Designing an antibody Fv against a cyanobacterial DUF4926 protein

How do you grip a surface where greasy side chains sit among acids? This site on the DUF4926 domain-containing protein from Cyanophyceae mixes the two, and covering the nonpolar groups risks stripping water from the charges beside them.

Here is the target: MKVKLYDQIQTLVDVSSDFNDRPIPSGTIGTIVECYTHPEEGYAVDLRIANPALIGEATYENVILQPEQFIVIPQPAKIIAS

And here is our starting antibody: VH: QVQLQQSGAELVKPGASVKLSCKASGYSFDDSNIYWVKQRPGQGLEWIGEILPGLGITNFNEKFKSKATLTVDKSSSTAYMQLSSLTSEDSAVYYCTRRFFFSYWGQGTLVTVSA VL: DIQMTQSPASLSVSVGETVTITCRASENLHSQLAWYQQKQGKSPQLLVYAPSILFDGVPSRFSGSGSGTQYSLKINSLQSEDFGSYYCQHYSYINRTFGGGTKLEIK

The predicted pose of the binder on its target:
């Protein structure tokens, strides 16, 4: 599956948080905001973390993920006739 | 339990390079970013960059991209920052941090650049 | 890069007063903003993030607020241990930026 900038993804594993000792649970939705190829393949992802105590009911945390730690959420293809 | 032990003070000449170390213990080194921060005497904080040790992936403040090089040695749980082409503007305390955006700080390393 | 403007640059106040420090960003931070306290000769310590969640062990007299491009840290009933420097920092996207800092001095 080709991963590209601004793809929506869902995590497949628990992910360490920079803010506390509670992992960000698998199944968390995020957006690819940077793609890395060196020294290893990785992706910076803005993960949406639900928090009902906050305005907008979420906070966001940027994490770096390996490709096997998430699945790209498919979007319906938009067909452009050629 | 989390500890970041930084290398000792450096007195260096302009134009030289210096390599600072930050030894981590008490957590899974590979899984948490190490951040580097500069503070000149009497001045505020500047984020230099970060490295994710497990992958070696780095992100930099553009101001420091040509000044600083970040590496890790996973076997010793040690992060390194090399500062190149030193000038008096590089005289500062340099901190390494882990998790909670600087919640677990090393004690700082003083770098003095003097002719 | 997102630029941060923190104000005031310094403030002289007495114990028991209420203080508000502000931070303005050049772009929407989506509430990805933190506040730090640095006491003289010490490393910075996280106070508040997201932007109203108190870090563990931080007294409730500290509170953060804001959204979009404007954020505030409020210290109610200032204590003697609260004097020092305060910094905002965004963590929006992959970049990080500190505000210029606020020195909080005893009057």
């Amino acid at each position: 599956m080709k991963v590209k900038l601004y793809d929506q993804i869902q995590t497949l594993v628990d992910v360490s948080s920079d803010f506390n000792d509670r992992p960000i649970p698998s199944g968390t939705i995020g957006t690819i905001v940077e793609c890395y190829t060196h020294p290893e393949e990785g992706y910076a992802v803005d993960l949406r973390i639900a928090n009902p105590a906050l305005i907008g009911e979420a906070t966001y945390e940027n994490v770096i993920l390996q490709p096997e730690q998430f699945i790209v959420i498919p979007q319906p293809a938009k067909i452009i006739a050629s | 339990q989390v500890q970041l032990q930084q290398s000792g003070a450096e007195l260096v000449k302009p134009g030289a390079s210096v390599k600072l170390s930050c030894k981590a213990s008490g957590y899974s080194f590979d899984d948490s970013n190490i951040y580097w921060v500069k503070q000149r005497p009497g001045q505020g904080l500047e984020w230099i960059g970060e490295i994710l040790p497990g992958l070696g992936i780095t992100n930099f403040n553009e101001k420091f991209k040509s000044k600083a090089t970040l590496t890790v040695d996973k076997s010793s749980s040690t992060a390194y920052m090399q500062l190149s082409s030193l000038t008096s503007e590089d005289s500062a305390v340099y901190y390494c941090t882990r998790r909670f955006f600087f919640s677990y700080w090393g004690q700082g390393t003083l770098v003095t650049v003097s002719a | 890069d997102i630029q941060m403007t923190q104000s005031p640059a310094s403030l002289s106040v007495s114990v028991g007063e209420t203080v508000t420090i502000t931070c303005r960003a050049s772009e929407n931070l989506h509430s990805q903003l933190a506040w730090y306290q640095q006491k003289q000769g010490k490393s910075p310590q996280l106070l508040v993030y997201a932007p109203s969640i108190l870090f563990d062990g931080v007294p409730s007299r500290f509170s953060g607020s804001g959204s979009g491009t404007q954020y505030s840290l409020k210290i109610n009933s200032l204590q003697s241990e609260d004097f020092g420097s305060y910094y905002c920092q965004h963590y929006s996207y992959i970049n990080r930026t500190f505000g210029g800092g606020t020195k909080l001095e005893i009057k």

Every structure and change in binding here is computed, not measured. Each chain is numbered sequentially. Binder residues are called heavy or light, and all others belong to the target. Each round alters the template, our best design so far.

1. We begin with light Phe55Leu in CDR-L2, where the ring grazes Phe19, and light Tyr93Phe in CDR-L3, where tyrosine rests on Val33. Judged against the template, the predicted hold is firmer, and both swaps stay. Light Leu55 still grazes Phe19, while light Phe93 covers Val33, Glu34, Ala44 and Asn62, perhaps settling better without a hydroxyl. Elsewhere, light Tyr49 gains a hydrogen bond to Asn20 and light Asp56 a salt bridge to Arg22, while light Gln32 loses its packing against Tyr60.

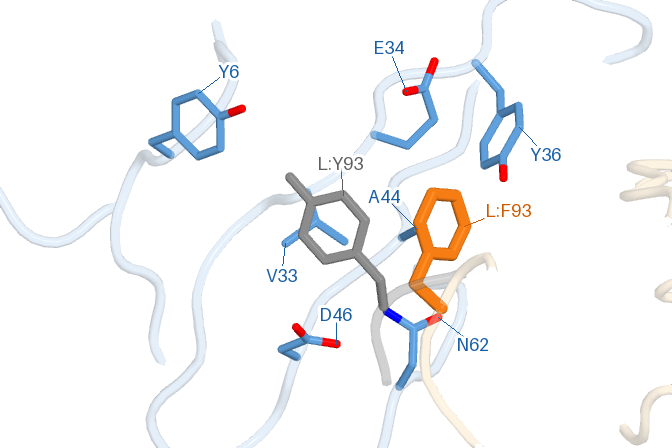
Light Tyr93Phe, old side chain gray and new orange, with target residues including Val33, Glu34, Ala44 and Asn62 in blue. These views use one predicted model apiece and draw its polar contacts as dashes; some don't hold up in repeat predictions, and the text doesn't count them.

2. Heavy Phe100Arg and light Ile94Phe replace CDR3 residues without steady contacts, and light Gln32Leu replaces one brushing Tyr60. Following these swaps, the complex shows improved predicted binding, so all three carry forward. Heavy Arg100 pairs with Asp18 and lies against Phe19, light Leu32 meets Tyr60, and light Phe94 meets Val33. Charge pairing and added nonpolar cover may both contribute.

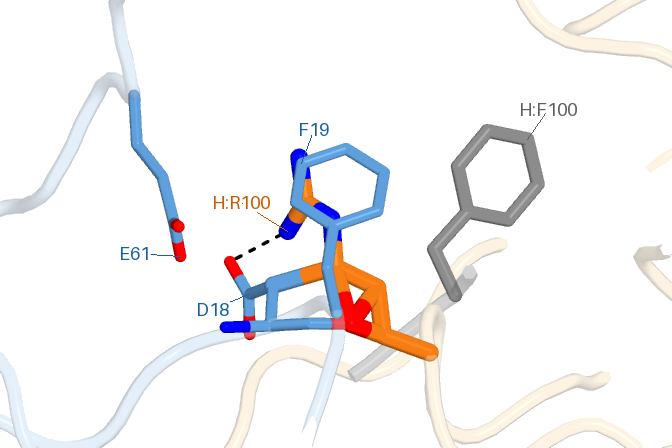
Heavy Phe100Arg with target Asp18, Phe19 and Glu61.

3. Next come heavy Ile57Val, in CDR-H2 against Tyr36, and light Ile53Pro, in CDR-L2 against Leu54. This variant is predicted to bind far more loosely. Both contacts survive, leaving the drop unexplained, though proline may strain its loop.

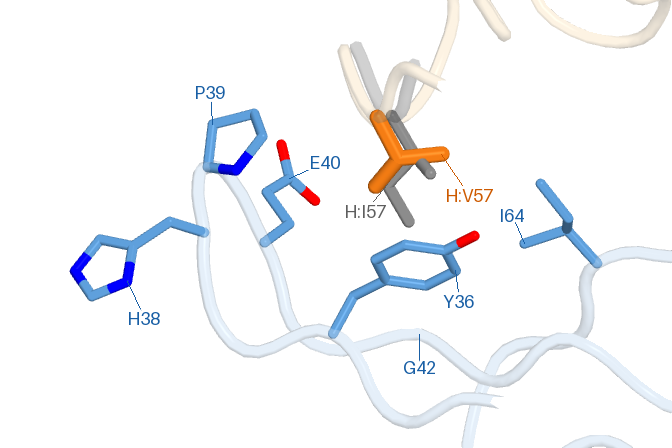
Heavy Ile57Val with target Tyr36, Pro39 and Ile64.

4. Light Ile53Ser changes the partner of Leu54, and light Phe93Val changes the ring over the Val33 patch. Against the template, the computed hold is far looser. No reliable bound structure emerges, so we can only suspect the loss of nonpolar bulk.

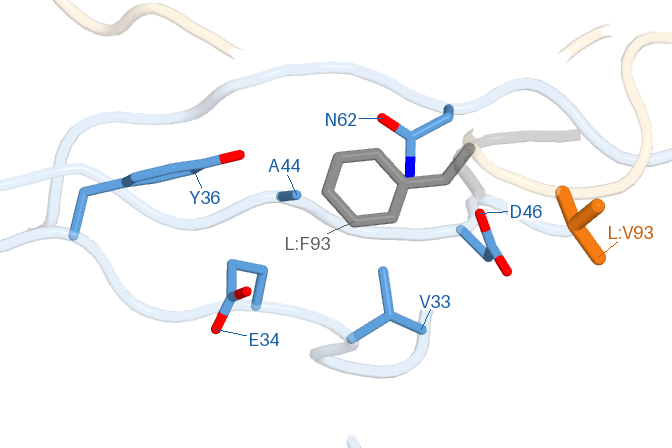
Light Phe93Val, laid onto the template's pose, with target Val33, Glu34, Ala44 and Asn62.

5. Within CDR-L2, light Ala50Pro and light Ile53Val alter the residues touching Thr59 and Leu54, respectively. Following the pair, modelled binding is severely impaired. The antibody cannot be placed confidently; a stiffened backbone or shortened side chain might spoil this loop's fit.

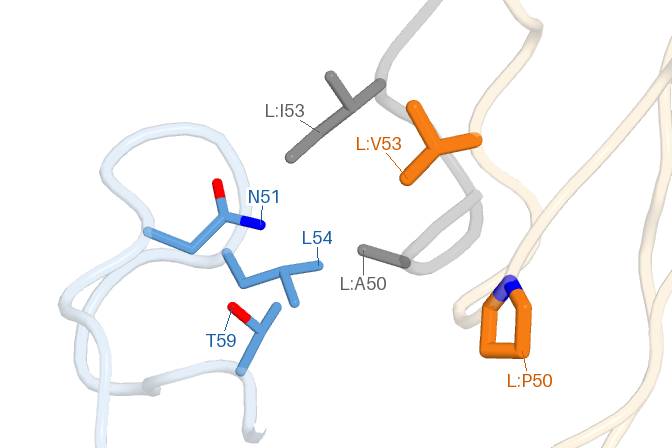
Light Ala50Pro and Ile53Val with target Asn51, Leu54 and Thr59.

6. Now take heavy Arg99Leu, at a salt bridge to Asp18, heavy Phe102Leu, with no steady contact, and light Ala50Arg, against Thr59. The result is expected to bind much more loosely. Its contacts are uncertain, but a lost charge pair and crowding near Thr59 are plausible causes.

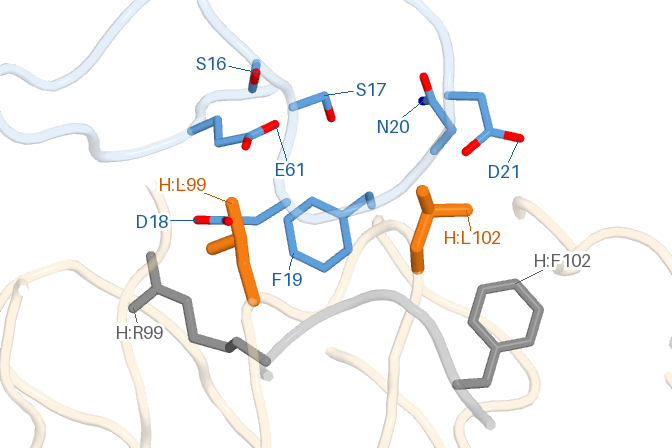
Heavy Arg99Leu and Phe102Leu, laid onto the template's pose, with the target loop from Ser16 to Asp21.

7. Heavy Leu52Ile alters a CDR-H2 residue lying on Ile64, alongside light Ile53Ser opposite Leu54. Compared with the template, the predicted grip is far weaker. Heavy Ile52 keeps its partner, but light Ser53 leaves Leu54 and merely skims Asn51, which points to lost hydrophobic packing.

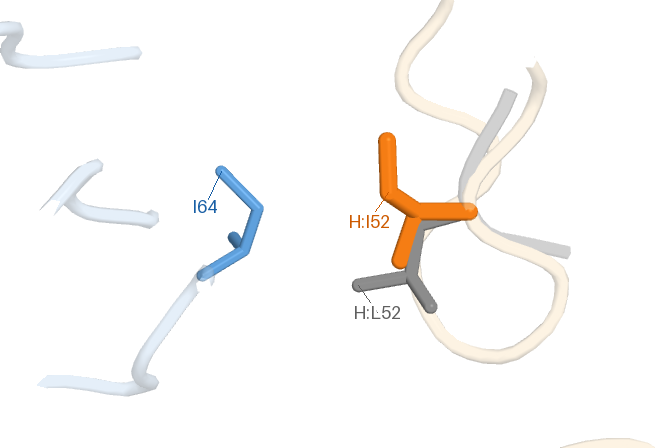
Heavy Leu52Ile with target Ile64.

8. Three aromatics change: heavy Phe101Gln against Asn20, light Tyr49Arg in the framework against Phe19 and Asn20, and light Tyr91His against Phe19. Afterward, the complex shows greatly impaired computed binding. There is no dependable pose to inspect, though polar replacements probably make poorer neighbours for Phe19.

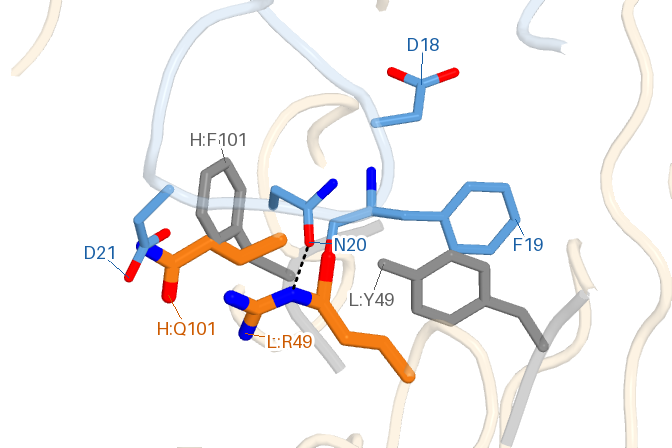
Heavy Phe101Gln and light Tyr49Arg with target Asp18, Phe19, Asn20 and Asp21.

9. Heavy Gly54Ile adds a side chain where CDR-H2 brushes Glu40, and heavy Phe101Gly removes the CDR-H3 ring on Asn20. This design is predicted to bind more tightly and becomes the template. Heavy Ile54 only grazes Glu40 and Gln66, and heavy Gly101 only grazes Asp18. Those contacts explain little; perhaps glycine lets its loop relax.

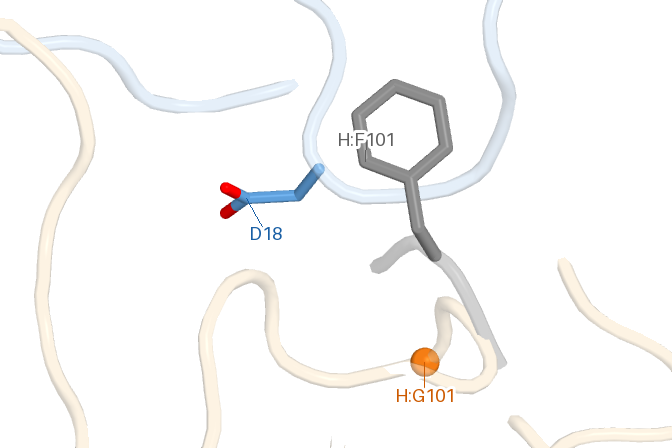
Heavy Phe101Gly with target Asp18, the old binder laid onto the new pose.

10. Heavy Asp30Thr changes a CDR-H1 residue with no stable partner, while heavy Leu52Ile returns opposite Ile64. Judged against the template, the modelled hold is about the same, and neither swap is kept. Contacts are unchanged. The leucine isomer seems tolerated, casting further suspicion on light Ile53Ser in round 7.

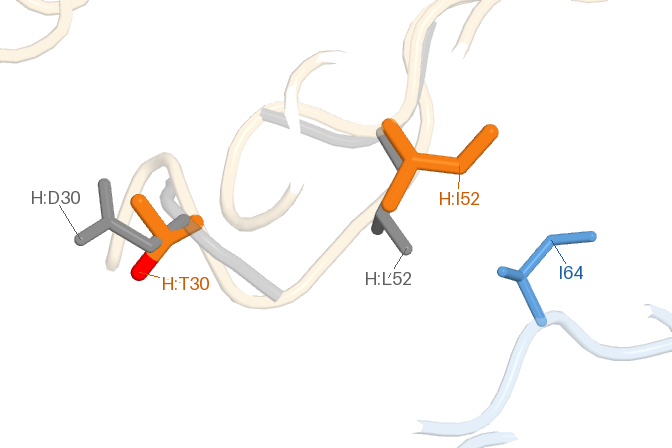
Heavy Leu52Ile and Asp30Thr with target Ile64.

11. Here we have heavy Gly56Lys, just reaching Pro39, heavy Ile57Thr, on Tyr36 and Ile64, and light Ile53Val, on Leu54. Following these swaps, predicted binding falls sharply. Heavy Lys56 leans on Pro39 and light Val53 retains Leu54, but heavy Thr57 loses Ile64 and heavy Leu55 loses Gln66. Trimming either isoleucine may leave the packing too thin.

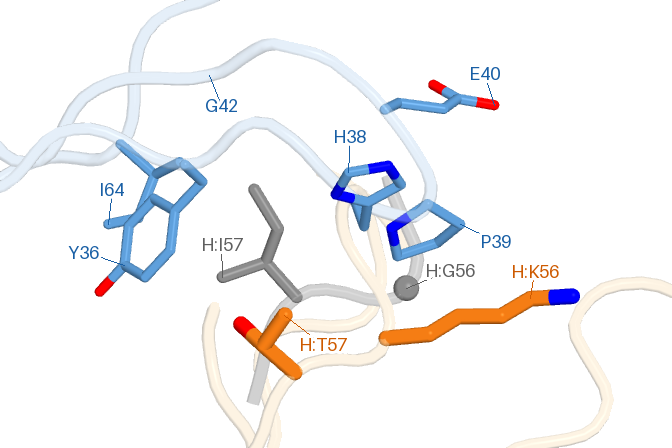
Heavy Ile57Thr and Gly56Lys with target Tyr36, Pro39 and Ile64.

12. In CDR-L3, light Tyr91Phe and light Phe94Leu change the rings touching Phe19 and Val33, respectively. The variant is expected to bind more loosely. Light Phe91 stays on Phe19, whereas light Leu94 has no steady contact. Leucine may lack the reach, although the missing hydroxyl could also matter.

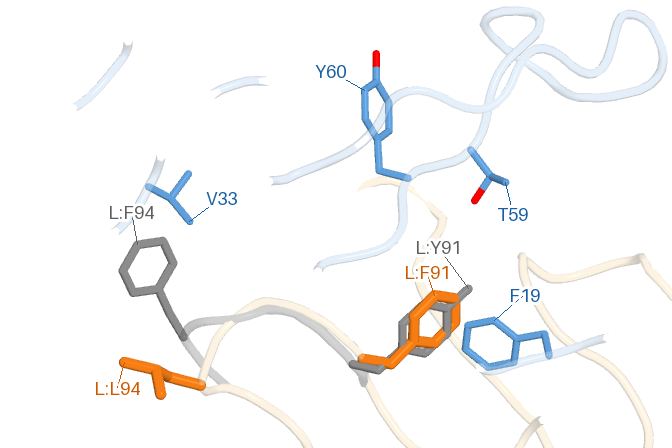
Light Tyr91Phe and Phe94Leu with target Phe19, Val33, Thr59 and Tyr60.

13. Heavy Arg100Tyr replaces an arginine that now only brushes Asp18, and light Tyr91Arg replaces a ring on Phe19. Relative to the template, the computed hold is looser. Heavy Tyr100 still brushes Asp18, and light Arg91 forms a salt bridge to it while touching Phe19. The new charge pair apparently fails to repay what is given up.

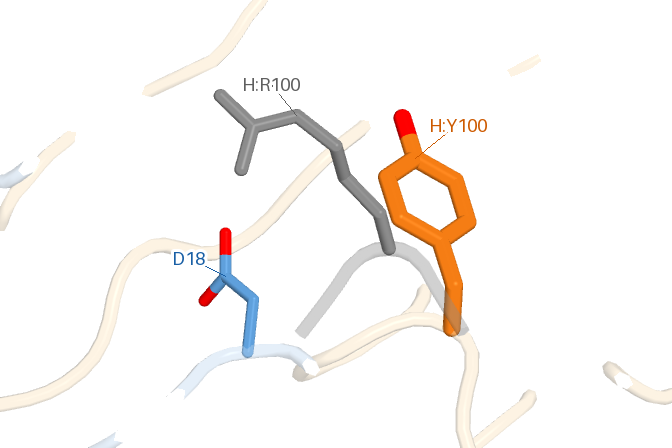
Heavy Arg100Tyr with target Asp18.

14. Heavy Tyr35Ile changes a CDR-H1 residue hydrogen-bonded to Asp18, and heavy Arg99Tyr changes one lying against that same acid. With both, the complex shows impaired predicted binding. Heavy Tyr99 keeps contact, but heavy Ile35 does not, and light Phe94 slips off Val33. The carboxylate probably misses its hydrogen bond, the nearby positive charge, or both.

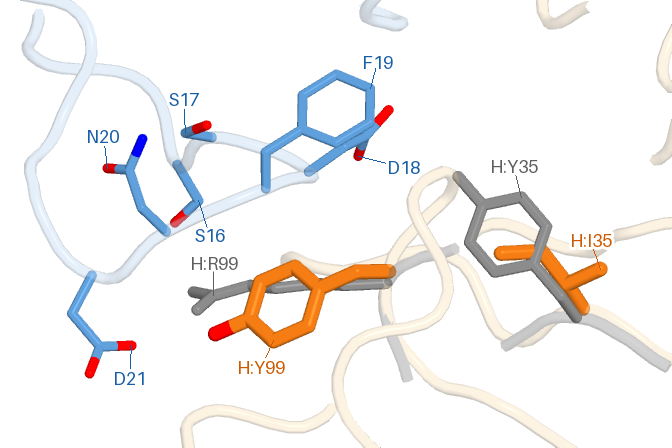
Heavy Arg99Tyr and Tyr35Ile with the target loop around Asp18.

15. Light Tyr49Phe alters the residue touching Phe19 and bonding to Asn20; light Asp56Met alters the salt-bridge partner of Arg22. This pair is predicted to bind less tightly. Packing on Phe19 persists, but both polar links vanish, suggesting that at least one is useful.

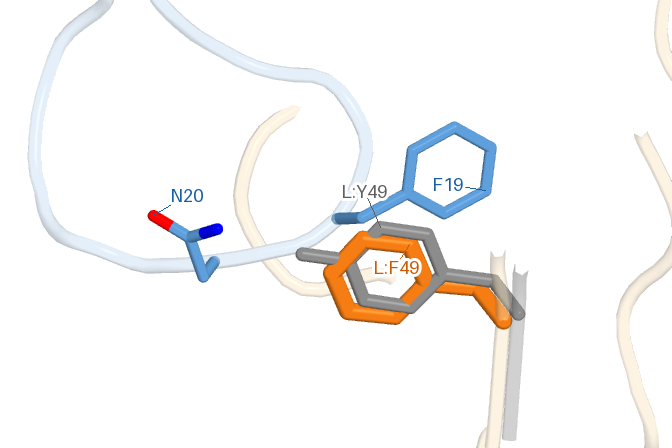
Light Tyr49Phe with target Phe19 and Asn20.

16. Heavy Gly101Tyr puts a ring where glycine skims Asp18, and light Phe94Ser takes one off Val33. Set against the template, the modelled hold is weaker. Heavy Tyr101 meets Asn20 and Asp21, while light Ser94 finds no steady partner. As in round 12, uncovering Val33 may be costly.

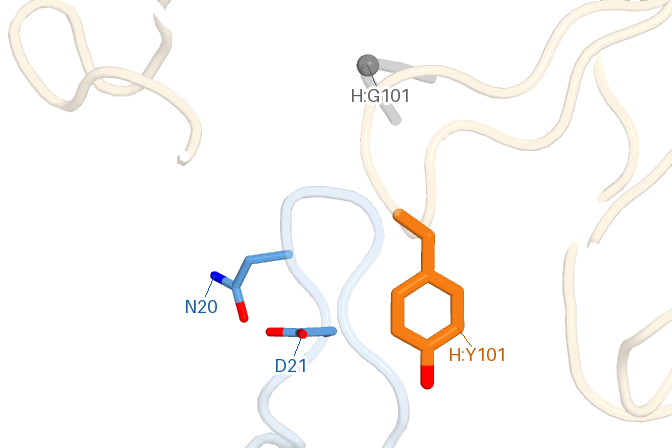
Heavy Gly101Tyr with target Asn20 and Asp21, the old binder laid onto the new pose.

17. Heavy Leu55Phe changes the contact with Glu40 and Gln66, and light Phe93Tyr restores the hydroxyl at the Val33 patch. Following these swaps, computed binding is impaired. Heavy Phe55 trades Gln66 for Ile64; light Tyr93 keeps its neighbours and hydrogen-bonds to Tyr36. Burying that hydroxyl may cost more than the bond returns, or the heavy-chain ring may fit poorly.

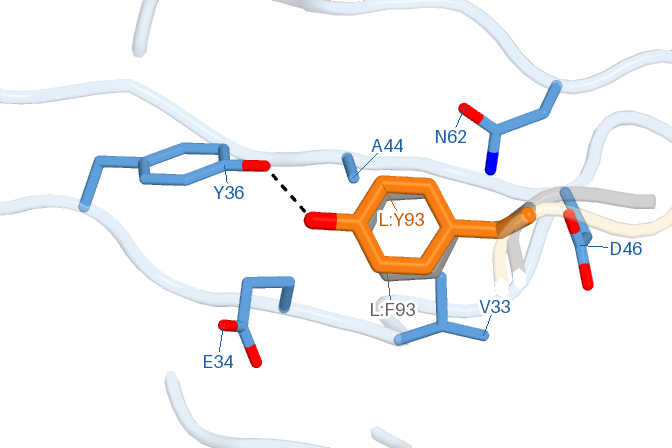
Light Phe93Tyr with target Val33, Glu34, Tyr36, Ala44 and Asn62.

18. Heavy Leu55Gln, against Glu40 and Gln66, comes with heavy Ile57Tyr, against Tyr36 and Ile64. The variant is predicted to bind far more loosely. Heavy Tyr57 adds packing and hydrogen bonds to the backbone of Glu40 and Glu41, while heavy Gln55 makes only glancing contacts. The lost leucine packing, or the cost of accommodating tyrosine, may outweigh those additions.

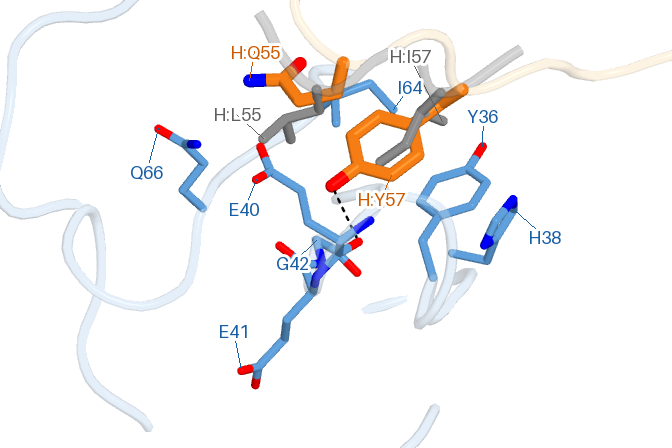
Heavy Ile57Tyr and Leu55Gln with target Tyr36, Glu40, Glu41, Ile64 and Gln66.

The best design is the template from round 9, predicted to bind far better than the start, with a confidently modelled interface. It carries heavy Gly54Ile, Phe100Arg and Phe101Gly, plus light Gln32Leu, Phe55Leu, Tyr93Phe and Ile94Phe.

Its sequence is: VH: QVQLQQSGAELVKPGASVKLSCKASGYSFDDSNIYWVKQRPGQGLEWIGEILPILGITNFNEKFKSKATLTVDKSSSTAYMQLSSLTSEDSAVYYCTRRRGFSYWGQGTLVTVSA VL: DIQMTQSPASLSVSVGETVTITCRASENLHSLLAWYQQKQGKSPQLLVYAPSILLDGVPSRFSGSGSGTQYSLKINSLQSEDFGSYYCQHYSFFNRTFGGGTKLEIK

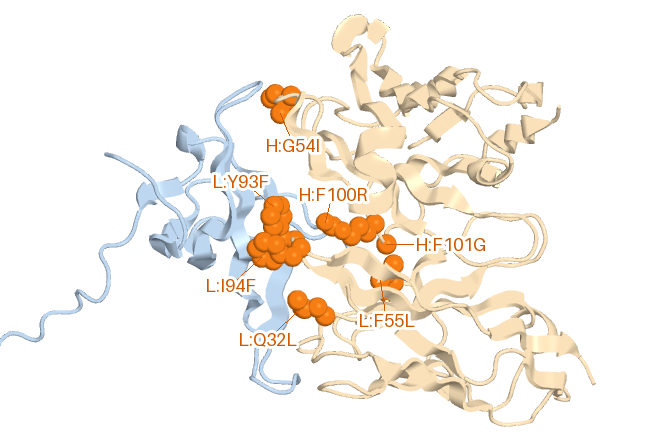
The final complex, target pale blue and binder pale orange, with side chains that differ from the start as orange spheres.

So what does this target want? Swaps always come in groups here, so individual preferences remain inferences. The predictions favor nonpolar cover on the strands: light Phe93 and Phe94 over Val33, light Leu32 on Tyr60, a small light Ala50 at Thr59, and aliphatic heavy residues 52, 55 and 57 around Tyr36, Ile64 and Gln66.

On the loops, they favor light Ile53 against Leu54, light Tyr49 and Tyr91 around Phe19, and matched polar partners: heavy Tyr35 and the CDR-H3 arginines near Asp18, the light Tyr49 hydroxyl at Asn20, and light Asp56 at Arg22. Heavy position 101 needs no ring.

They disfavor shrinking those nonpolar contacts, removing those polar partners, or adding proline to CDR-L2, and every variant replacing light Ile53 or heavy Ile57 fares far worse. An extra hydrogen bond or salt bridge is no guarantee of better predicted binding.